Interviewer: What is the target?

Designer: A bacterial peptidyl-prolyl cis-trans isomerase, an enzyme that helps rotate the peptide bond preceding proline.

Interviewer: The target's sequence is: MAQHAKDAFSTSPVTLTFDAGIVEVETYNWEAPITAANFLNYVTTGFYDQTLVHRAINDFMIQMGWIAYLGRDTFERIEWEQKAPGPAIFNEASNGLSNVRGALAMARTSDPNSATSQFFINQANNTFLDYGSASNPDGYAVFGRVISGLSVVDTIAAERTTSVSGIGQDVPSRGVVLESAVAGN

The starting binder, a 92-residue minibinder, is: KKTFVEVFVFALQILNKVRKAEFGDDRKKQLAFQVEIIKDVKERILEKGGKVSDKEFLELTIEAFKHSKEYKGKGISLEEVVKKFEKMIKEL

Structure prediction before any mutation:
């Protein structure tokens, strides 16, 4: 098989350790270089450590990279705060990658160039999020994939959820914590 | 010792600073420049059989800046870019 563009510089592995289990992912450094470098910078600086999965929708996706988990109070309520991310990045959704099951993509506002730190893992084939789709013509930039641990993603996506003022809808009620994100060699 | 992740993030951070300094708010020119640099580096890696060291990756990135027709060096000069990349190479 051809190994040219797909060797050590084409992907970078990252281990996502959730309280629910481990998900191994890799970035697409050639297809989404801005997005991959942005994500890897958040990983290596510890930005994602001790953050919540703050949005989980079964048969759709799980989303994280915004809300710091600060522990629990004496009533076992989750203490949290919003994290301040770095600058927004350009939307690389036109790279030809699809929001299929296991794809990592950047969350953003309606401004296609507003992604910062938040990302989601597609639990389902969400091709309506792809560049050029009728629903989302600007698309959501896929920048990586799950190598292993899709069953952990499925478990998290199926959590019971509630609305939390200051966060939003679809927040896992029990609190799902991304404990660490660690780049491999 | 630096990991490839650190090297890759470094290179893209410099590219981001240069494109913003060179093209300001012109998003189309910023993206075109980025595509030019990345495509040049990728093609040169492919010419070498798809495998290069971290040092070679940084050197190929310097060469891509040198060969870019769109890079005039008005905001951040090529000399400044080369010095930053050479410092990273020494830290490998």
């Amino acid at each position: 098989m051809a190994q040219h563009a797909k060797d050590a510089f084409s992907t970078s592995p990252v281990t996502l350790t959730f309280d629910a289990g481990i998900v191994e992912v890799e970035t697409y450094n050639w297809e989404a270089p801005i997005t991959a470098a942005n994500f890897l910078n958040y990983v290596t600086t510890g930005f994602y450590d001790q953050t919540l999965v703050h949005r989980a929708i079964n048969d759709f996706m799980i989303q994280m990279g915004w809300i710091a988990y600060l522990g629990r109070d004496t009533f076992e309520r989750i203490e949290w705060e919003q994290k301040a991310p770095g600058p927004a990045i350009f939307n690389e959704a036109s790279n030809g990658l699809s929001n299929v099951r296991g794809a990592l993509a950047m969350a953003r506002t309606s401004d296609p160039n507003s992604a910062t730190s938040q990302f989601f893992i597609n639990q389902a084939n969400n091709t309506f999020l792809d560049y050029g789709s009728a629903s989302n013509p600007d698309g959501y930039a896929v920048f990586g994939r799950v190598i292993s641990g899709l069953s952990v993603v499925d478990t998290i996506a199926a959590e019971r959820t509630t609305s939390v003022s200051g966060i939003g809808q679809d927040v896992p009620s029990r609190g799902v914590v991304l404990e660490s994100a660690v780049a491999g060699n | 010792k630096k990991t490839f992740v650190e090297v890759f993030v470094f290179a893209l951070q410099i590219l981001n600073k240069v494109r913003k300094a060179e093209f300001g708010d012109d998003r189309k020119k910023q993206l075109a420049f980025q595509v030019e640099i990345i495509k040049d580096v990728k093609e040169r890696i492919l010419e070498k059989g798809g495998k290069v060291s971290d040092k070679e990756f940084l050197e190929l990135t310097i060469e891509a800046f040198k060969h870019s027709k769109e890079y005039k060096g008005k905001g951040i000069s090529l000399e400044e870019v080369v010095k930053k990349f050479e410092k990273m190479i020494k830290e490998l």

Where does it sit?

Designer: Mainly against the target helix carrying Pro33, Ala37 and Leu40, flanked by the target's loop residues Phe9, Trp30 and Phe90. The binder's first two helices make most of the contacts. All structures and binding outcomes here are computer predictions, not measurements.

Interviewer: Is p.Thr61Trp likely to make the binder stickier?

Designer: No, likely far less sticky. Thr61, in the binder's third helix, has no steady target contact, and the variant cannot be placed reliably. Contacts don't explain this, though bulky tryptophan may disturb the binder's fold.

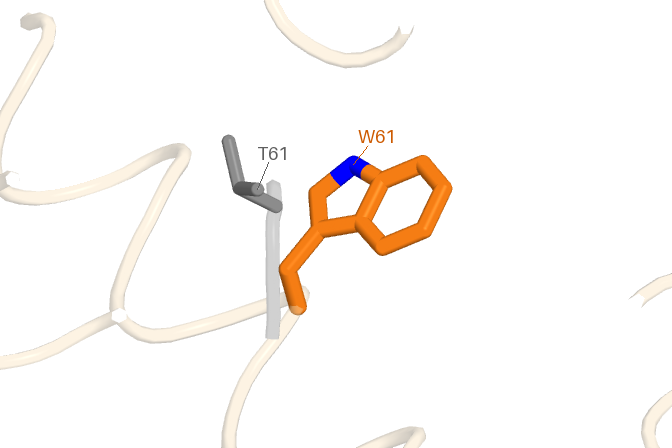
The p.Thr61Trp swap on the earlier pose, old side chain gray and new orange, with no target residue, otherwise blue, near enough to draw. In every panel, a dashed line is a polar contact in that particular model; the description keeps to bonds found in a majority of the models.

Interviewer: Does the p.Lys42Glu variant still hold on as well?

Designer: No, its predicted hold is much weaker. Lys42, in the binder's second helix, rests against target Trp30, whereas glutamate leaves the pose uncertain. An aromatic ring plausibly prefers a long, positive neighbor to a shorter, negative one.

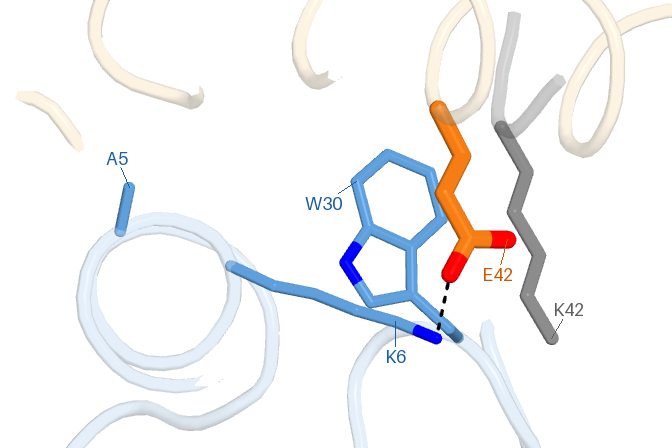
The p.Lys42Glu swap beside target Ala5, Lys6 and Trp30.

Interviewer: With p.Phe4Leu + p.Val52Ile, does the binder hold on any differently?

Designer: Yes, it is predicted to lose hold badly. The binder's Phe4, in the first helix, and Val52, in a loop, both touch target Phe9, and the variant has no dependable pose. Shape may matter beyond greasiness here, but neither swap is isolated.

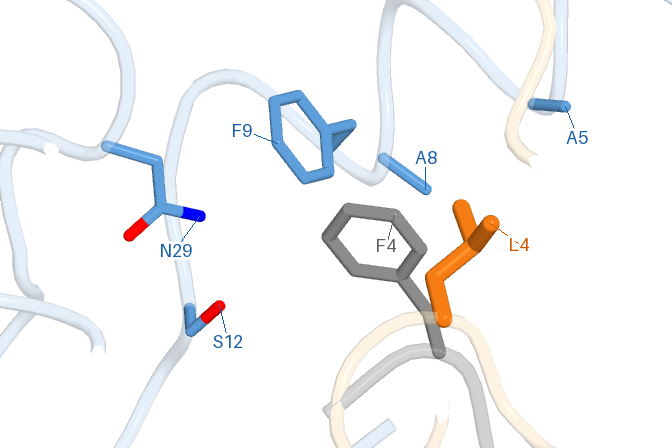
The p.Phe4Leu swap near target Phe9 and Asn29.

Interviewer: Describe the change in predicted affinity from p.Leu12Lys.

Designer: Predicted affinity falls. Leu12, in the binder's first helix, covers target Pro33 and Ala37; with lysine, no convincing arrangement emerges. Burying a charge against those nonpolar residues is probably costly.

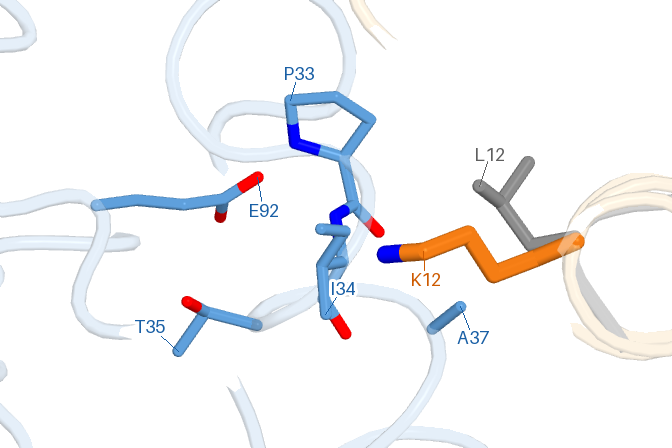
The p.Leu12Lys swap on the earlier pose, near target Pro33, Ile34 and Ala37.

Interviewer: Is p.Phe4Tyr + p.Arg19Leu likely to make it stickier?

Designer: Yes, likely much stickier, and this becomes the running best. Binder position 4 trades packing against target Phe9 for a hydrogen bond to target Asn29. Position 19, further along the same helix, lets go of target Phe90.

Elsewhere, binder Arg27 bonds to the backbone of target Asn113, and binder Ile38 and Leu46 reach target Ile34 and Trp30, respectively, while binder Val9 leaves target Ala37. The second helix may be settling better, but neither swap can take sole credit.

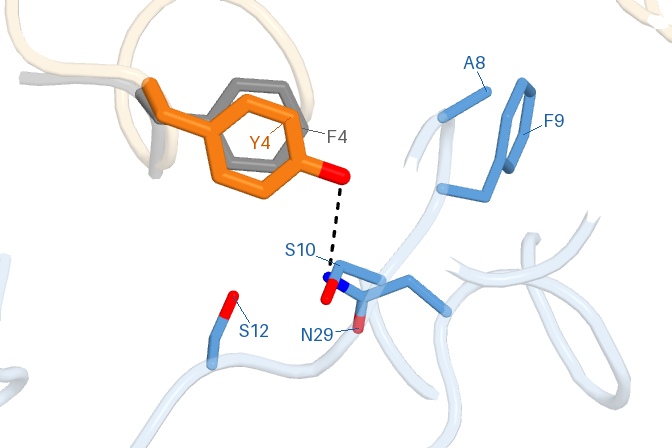
The p.Phe4Tyr swap near target Phe9, Ser12 and Asn29.

Interviewer: Does adding p.Val5Phe leave it holding on as well?

Designer: No, the modelled hold is far poorer. Val5, in the binder's first helix, sits against target Leu40. Phenylalanine reaches target Thr44 and Ala183 instead, and binder Tyr4 loses its hydrogen bond. The ring seems too big for valine's place.

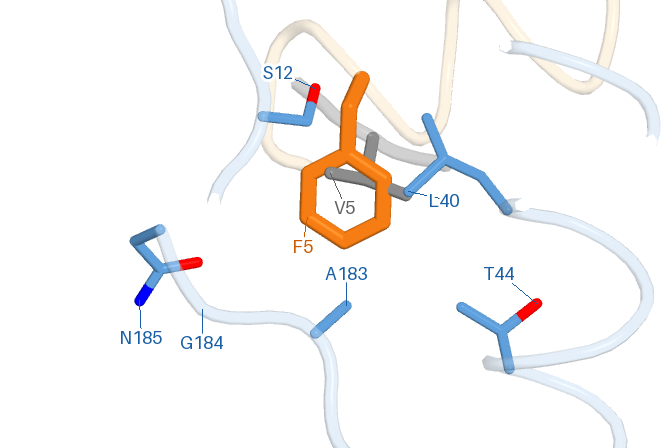
The p.Val5Phe swap near target Leu40, Thr44 and Ala183.

Interviewer: If we swap in p.Leu12Phe, does the hold change?

Designer: Yes, it is predicted to hold better, giving a new running best. Leucine here touches target Ala37, while phenylalanine also spans Asn38 and Asn41. The broad ring probably covers this helix face more fully.

Binder Leu31 also gains target Ile89 and Asn113, and binder Gln34 bonds to the backbone of target Phe90, although binder Arg27 and Gln30 stop packing against that residue.

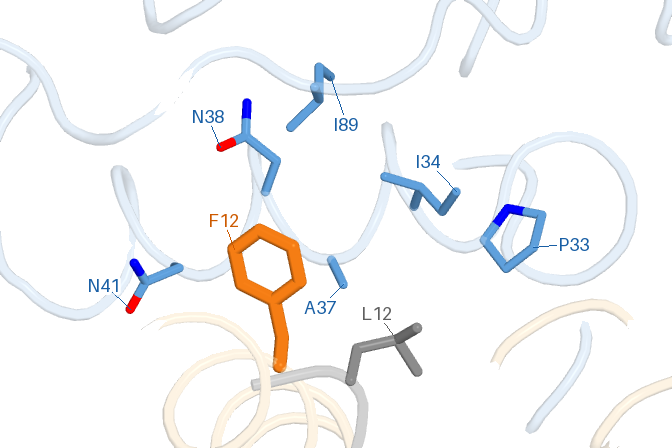
The p.Leu12Phe swap near target Ala37, Asn38 and Asn41.

Interviewer: What does p.Tyr4Val + p.Phe12Met + p.Arg27Asn do to predicted affinity?

Designer: Predicted affinity falls steeply. Binder Val4 only grazes target Ala8, losing the bond to Asn29. Binder Met12 touches target Pro33 and Ala37, giving up Asn38 and Asn41. In the binder's second helix, Asn27 still bonds to target Asn113 but lacks arginine's salt bridge with Asp111. The binder also shifts. Losing both rings may hurt, though the swaps' effects can't be separated.

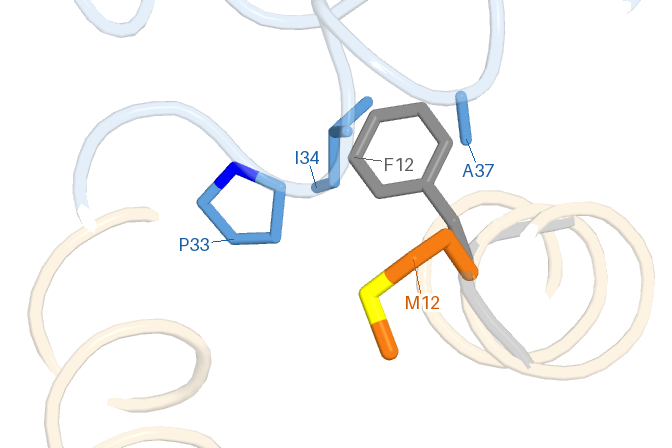
The p.Phe12Met swap near target Pro33, Ile34 and Ala37, with the old binder laid onto the new pose.

Interviewer: Is p.Arg27Thr + p.Leu46Phe likely to make it stickier?

Designer: No, likely about unchanged, so the running best stands. Binder Thr27 loses arginine's links to target Asp111 and Asn113. Phe46, in the binder's second helix, only brushes target Trp30, where leucine packs against it. The salt bridge therefore looks dispensable, perhaps because water competes for such charges, unless the swaps offset each other.

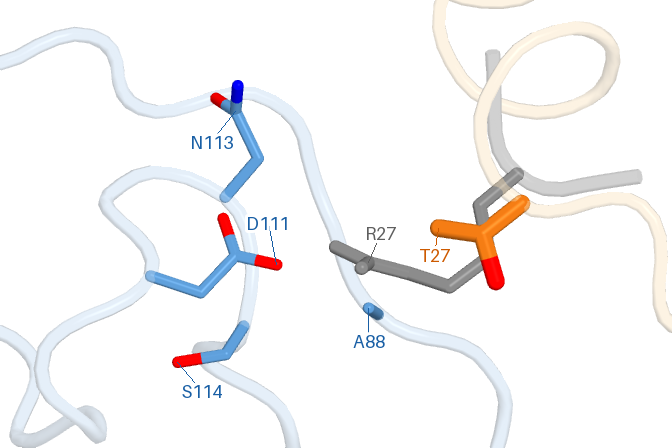
The p.Arg27Thr swap near target Asp111 and Asn113.

Interviewer: Does p.Thr3Tyr + p.Phe12Gln + p.Gly50Phe hold on as well as the running best?

Designer: No, it is expected to hold far less well. In the binder's loops, position 3 loses a faint touch on target Asn185, while position 50 gains packing against target Ala5 and Trp30. Binder Gln12 keeps target Ala37 and Asn38 but loses Asn41.

Binder Val5 and Gln34 also come off target Leu40 and Ile34, despite new contacts with target Pro87 and Ala88. A polar side chain at 12 may fit poorly, or the loop may need glycine's flexibility.

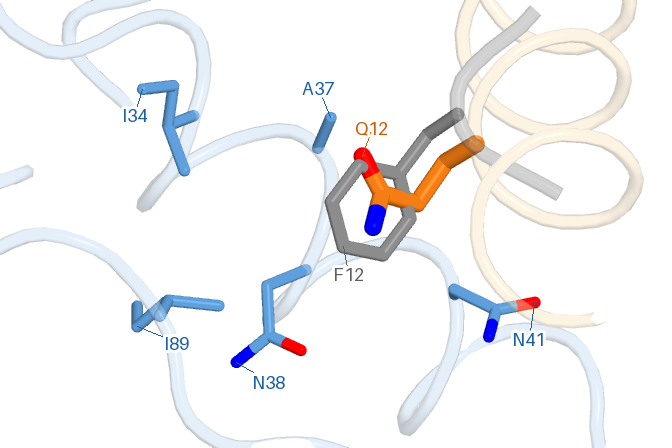
The p.Phe12Gln swap near target Ala37, Asn38 and Asn41.

Interviewer: With p.Arg27Lys + p.Val35Ile, is the hold any different?

Designer: Yes, the prediction is a severe loss of hold. Binder Arg27 engages target Asp111 and Asn113, and Val35, in the same helix, touches target Phe90. The variant finds no trustworthy pose. Since the variant with Thr27 is tolerated, I suspect crowding by the larger Ile35, but that swap isn't tested alone.

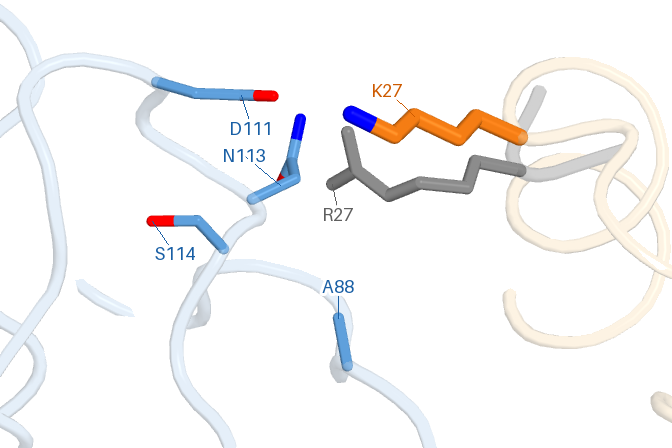
The p.Arg27Lys swap on the earlier pose, near target Asp111 and Asn113.

Interviewer: Describe the change in predicted affinity from p.Phe8Ser + p.Gln34Val.

Designer: Predicted affinity drops sharply. Phe8, in the binder's first helix, nestles among target Asn29, Pro33, Ala36, Ala37 and Leu40; serine touches only target Phe9. In the binder's second helix, Val34 packs against target Pro33 and Ile34 but cannot make glutamine's bond to the Phe90 backbone.

The pose moves, and binder Phe12 slides off target Asn38 and Asn41. Either swap could be responsible, since one removes broad nonpolar contact and the other a polar anchor.

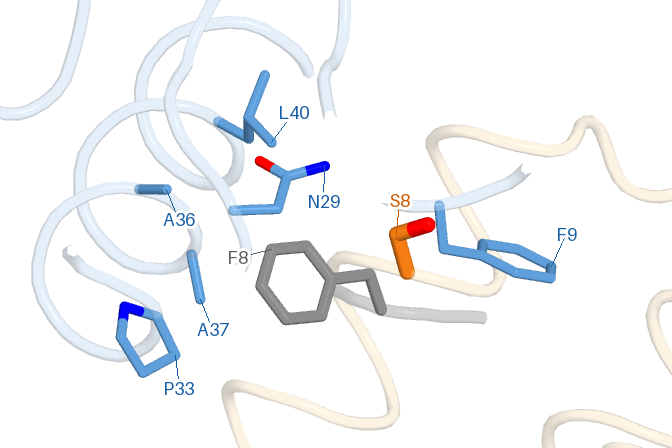
The p.Phe8Ser swap near target Phe9, Pro33, Ala37 and Leu40.

Interviewer: Is p.Phe8Tyr + p.Gln13Met + p.Lys51Leu likely to be stickier?

Designer: No, likely much less sticky. Binder Tyr8 keeps most of phenylalanine's neighbors and bonds to the backbone of target Pro33. Met13, in the binder's first helix, loses glutamine's hydrogen bond to target Asn41, and binder Phe12 leaves that residue too. Binder loop position 51 exchanges target Ala5 and Asp7 for a light touch on Lys6.

Burying a hydroxyl or abandoning Asn41 could outweigh the new bond, but the cause remains open.

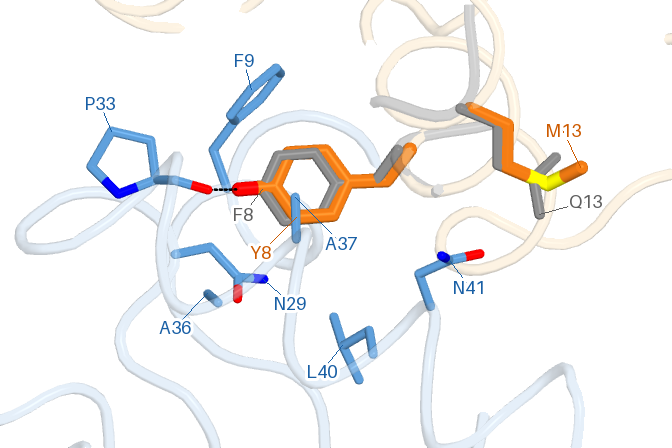
The p.Phe8Tyr + p.Gln13Met swaps near target Pro33, Leu40 and Asn41.

Interviewer: Does the p.Phe12Leu + p.Leu46Ile variant hold on as well?

Designer: No, its computed hold is weaker. Binder Ile46 still meets target Trp30. Binder Leu12 keeps target Ala37 but trades Asn38 and Asn41 for Pro33 and Ile34, and the contacts that binder Leu31 and Gln34 gain alongside Phe12 disappear. This mirrors the earlier step from leucine to phenylalanine, so position 12 is the likelier cause.

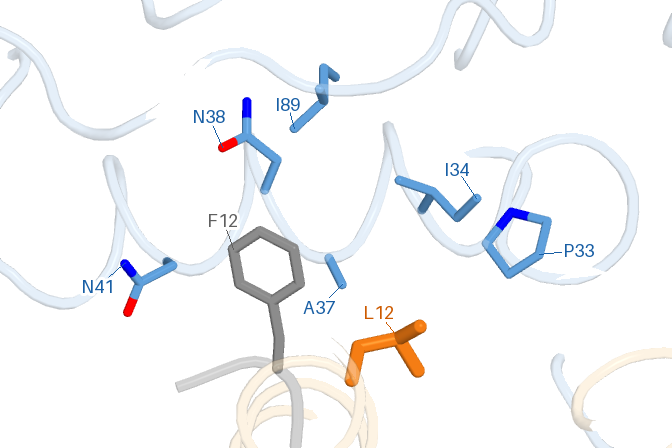
The p.Phe12Leu swap near target Pro33, Ile34, Ala37 and Asn41.

Interviewer: If we swap in p.Tyr4Phe + p.Ile38Val + p.Lys51Asn, does the hold change?

Designer: Yes, the predicted hold improves, making this the running best. Binder Phe4 returns to target Phe9, giving up the bond to Asn29. Val38, in the binder's second helix, keeps isoleucine's contacts with target Pro33 and Ile34 using less bulk. Binder Asn51 leaves target Ala5 and Asp7 and just skims His4.

No swap is isolated, but tyrosine's bond appears unnecessary, which hints that p.Arg19Leu matters in the earlier gain.

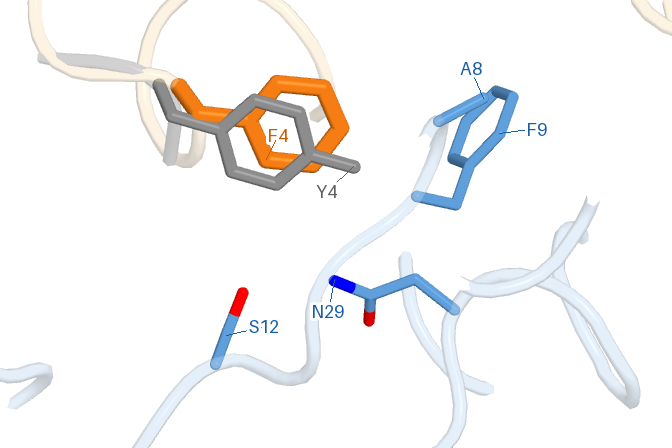
The p.Tyr4Phe swap near target Phe9 and Asn29.

Interviewer: What happens to predicted affinity with p.Asn16Gln?

Designer: Predicted affinity holds about steady, and the swap isn't kept. Either amide, on the binder's first helix, makes only glancing contact with target Pro87, so extra length apparently adds little.

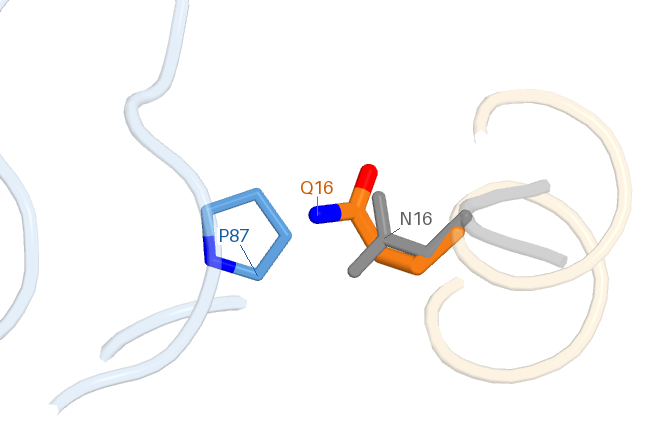
The p.Asn16Gln swap beside target Pro87.

Interviewer: Which design is best overall?

Designer: The one carrying p.Leu12Phe + p.Arg19Leu + p.Ile38Val + p.Lys51Asn, with position 4 back at phenylalanine. It is predicted to bind far better than the start, with a confidently modelled interface.

Its sequence is: KKTFVEVFVFAFQILNKVLKAEFGDDRKKQLAFQVEIVKDVKERILEKGGNVSDKEFLELTIEAFKHSKEYKGKGISLEEVVKKFEKMIKEL

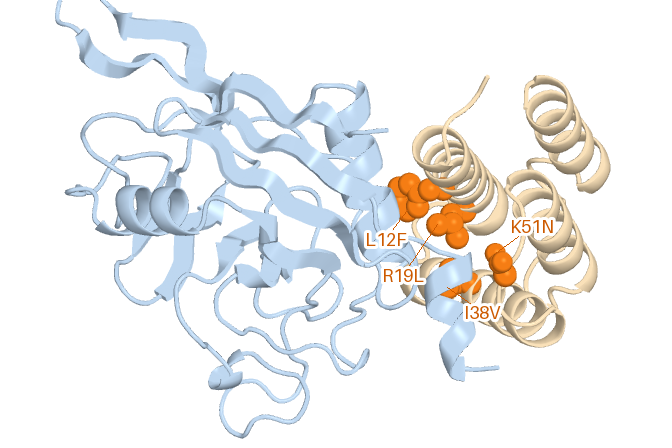
The whole final complex, target pale blue and binder pale orange, with side chains that differ from the start as orange spheres.

Interviewer: So what does this target want from a binder?

Designer: The predictions favor nonpolar coverage of the target helix from Pro33 to Asn41: phenylalanine at binder positions 8 and 12, with compact valines at 5 and 38. The clearest single gain comes from the ring at 12. They also favor an aromatic at binder position 4, near target Phe9, Lys42 against target Trp30, and Leu31 and Val35 against target Phe90.

Binder Gln13 and Gln34 supply hydrogen bonds to target Asn41 and the Phe90 backbone, though their value is inferred only from combined swaps. Leucine at binder position 19 accompanies the large gain without steadily touching the target. Binder position 16 tolerates either amide, and the salt bridge from 27 seems optional.

The predictions argue against lysine at binder position 12, glutamate at 42, and large aromatics at 5 or 61. More tentatively, they discourage shrinking the rings at 4 and 8, adding a hydroxyl at 8, or enlarging 35.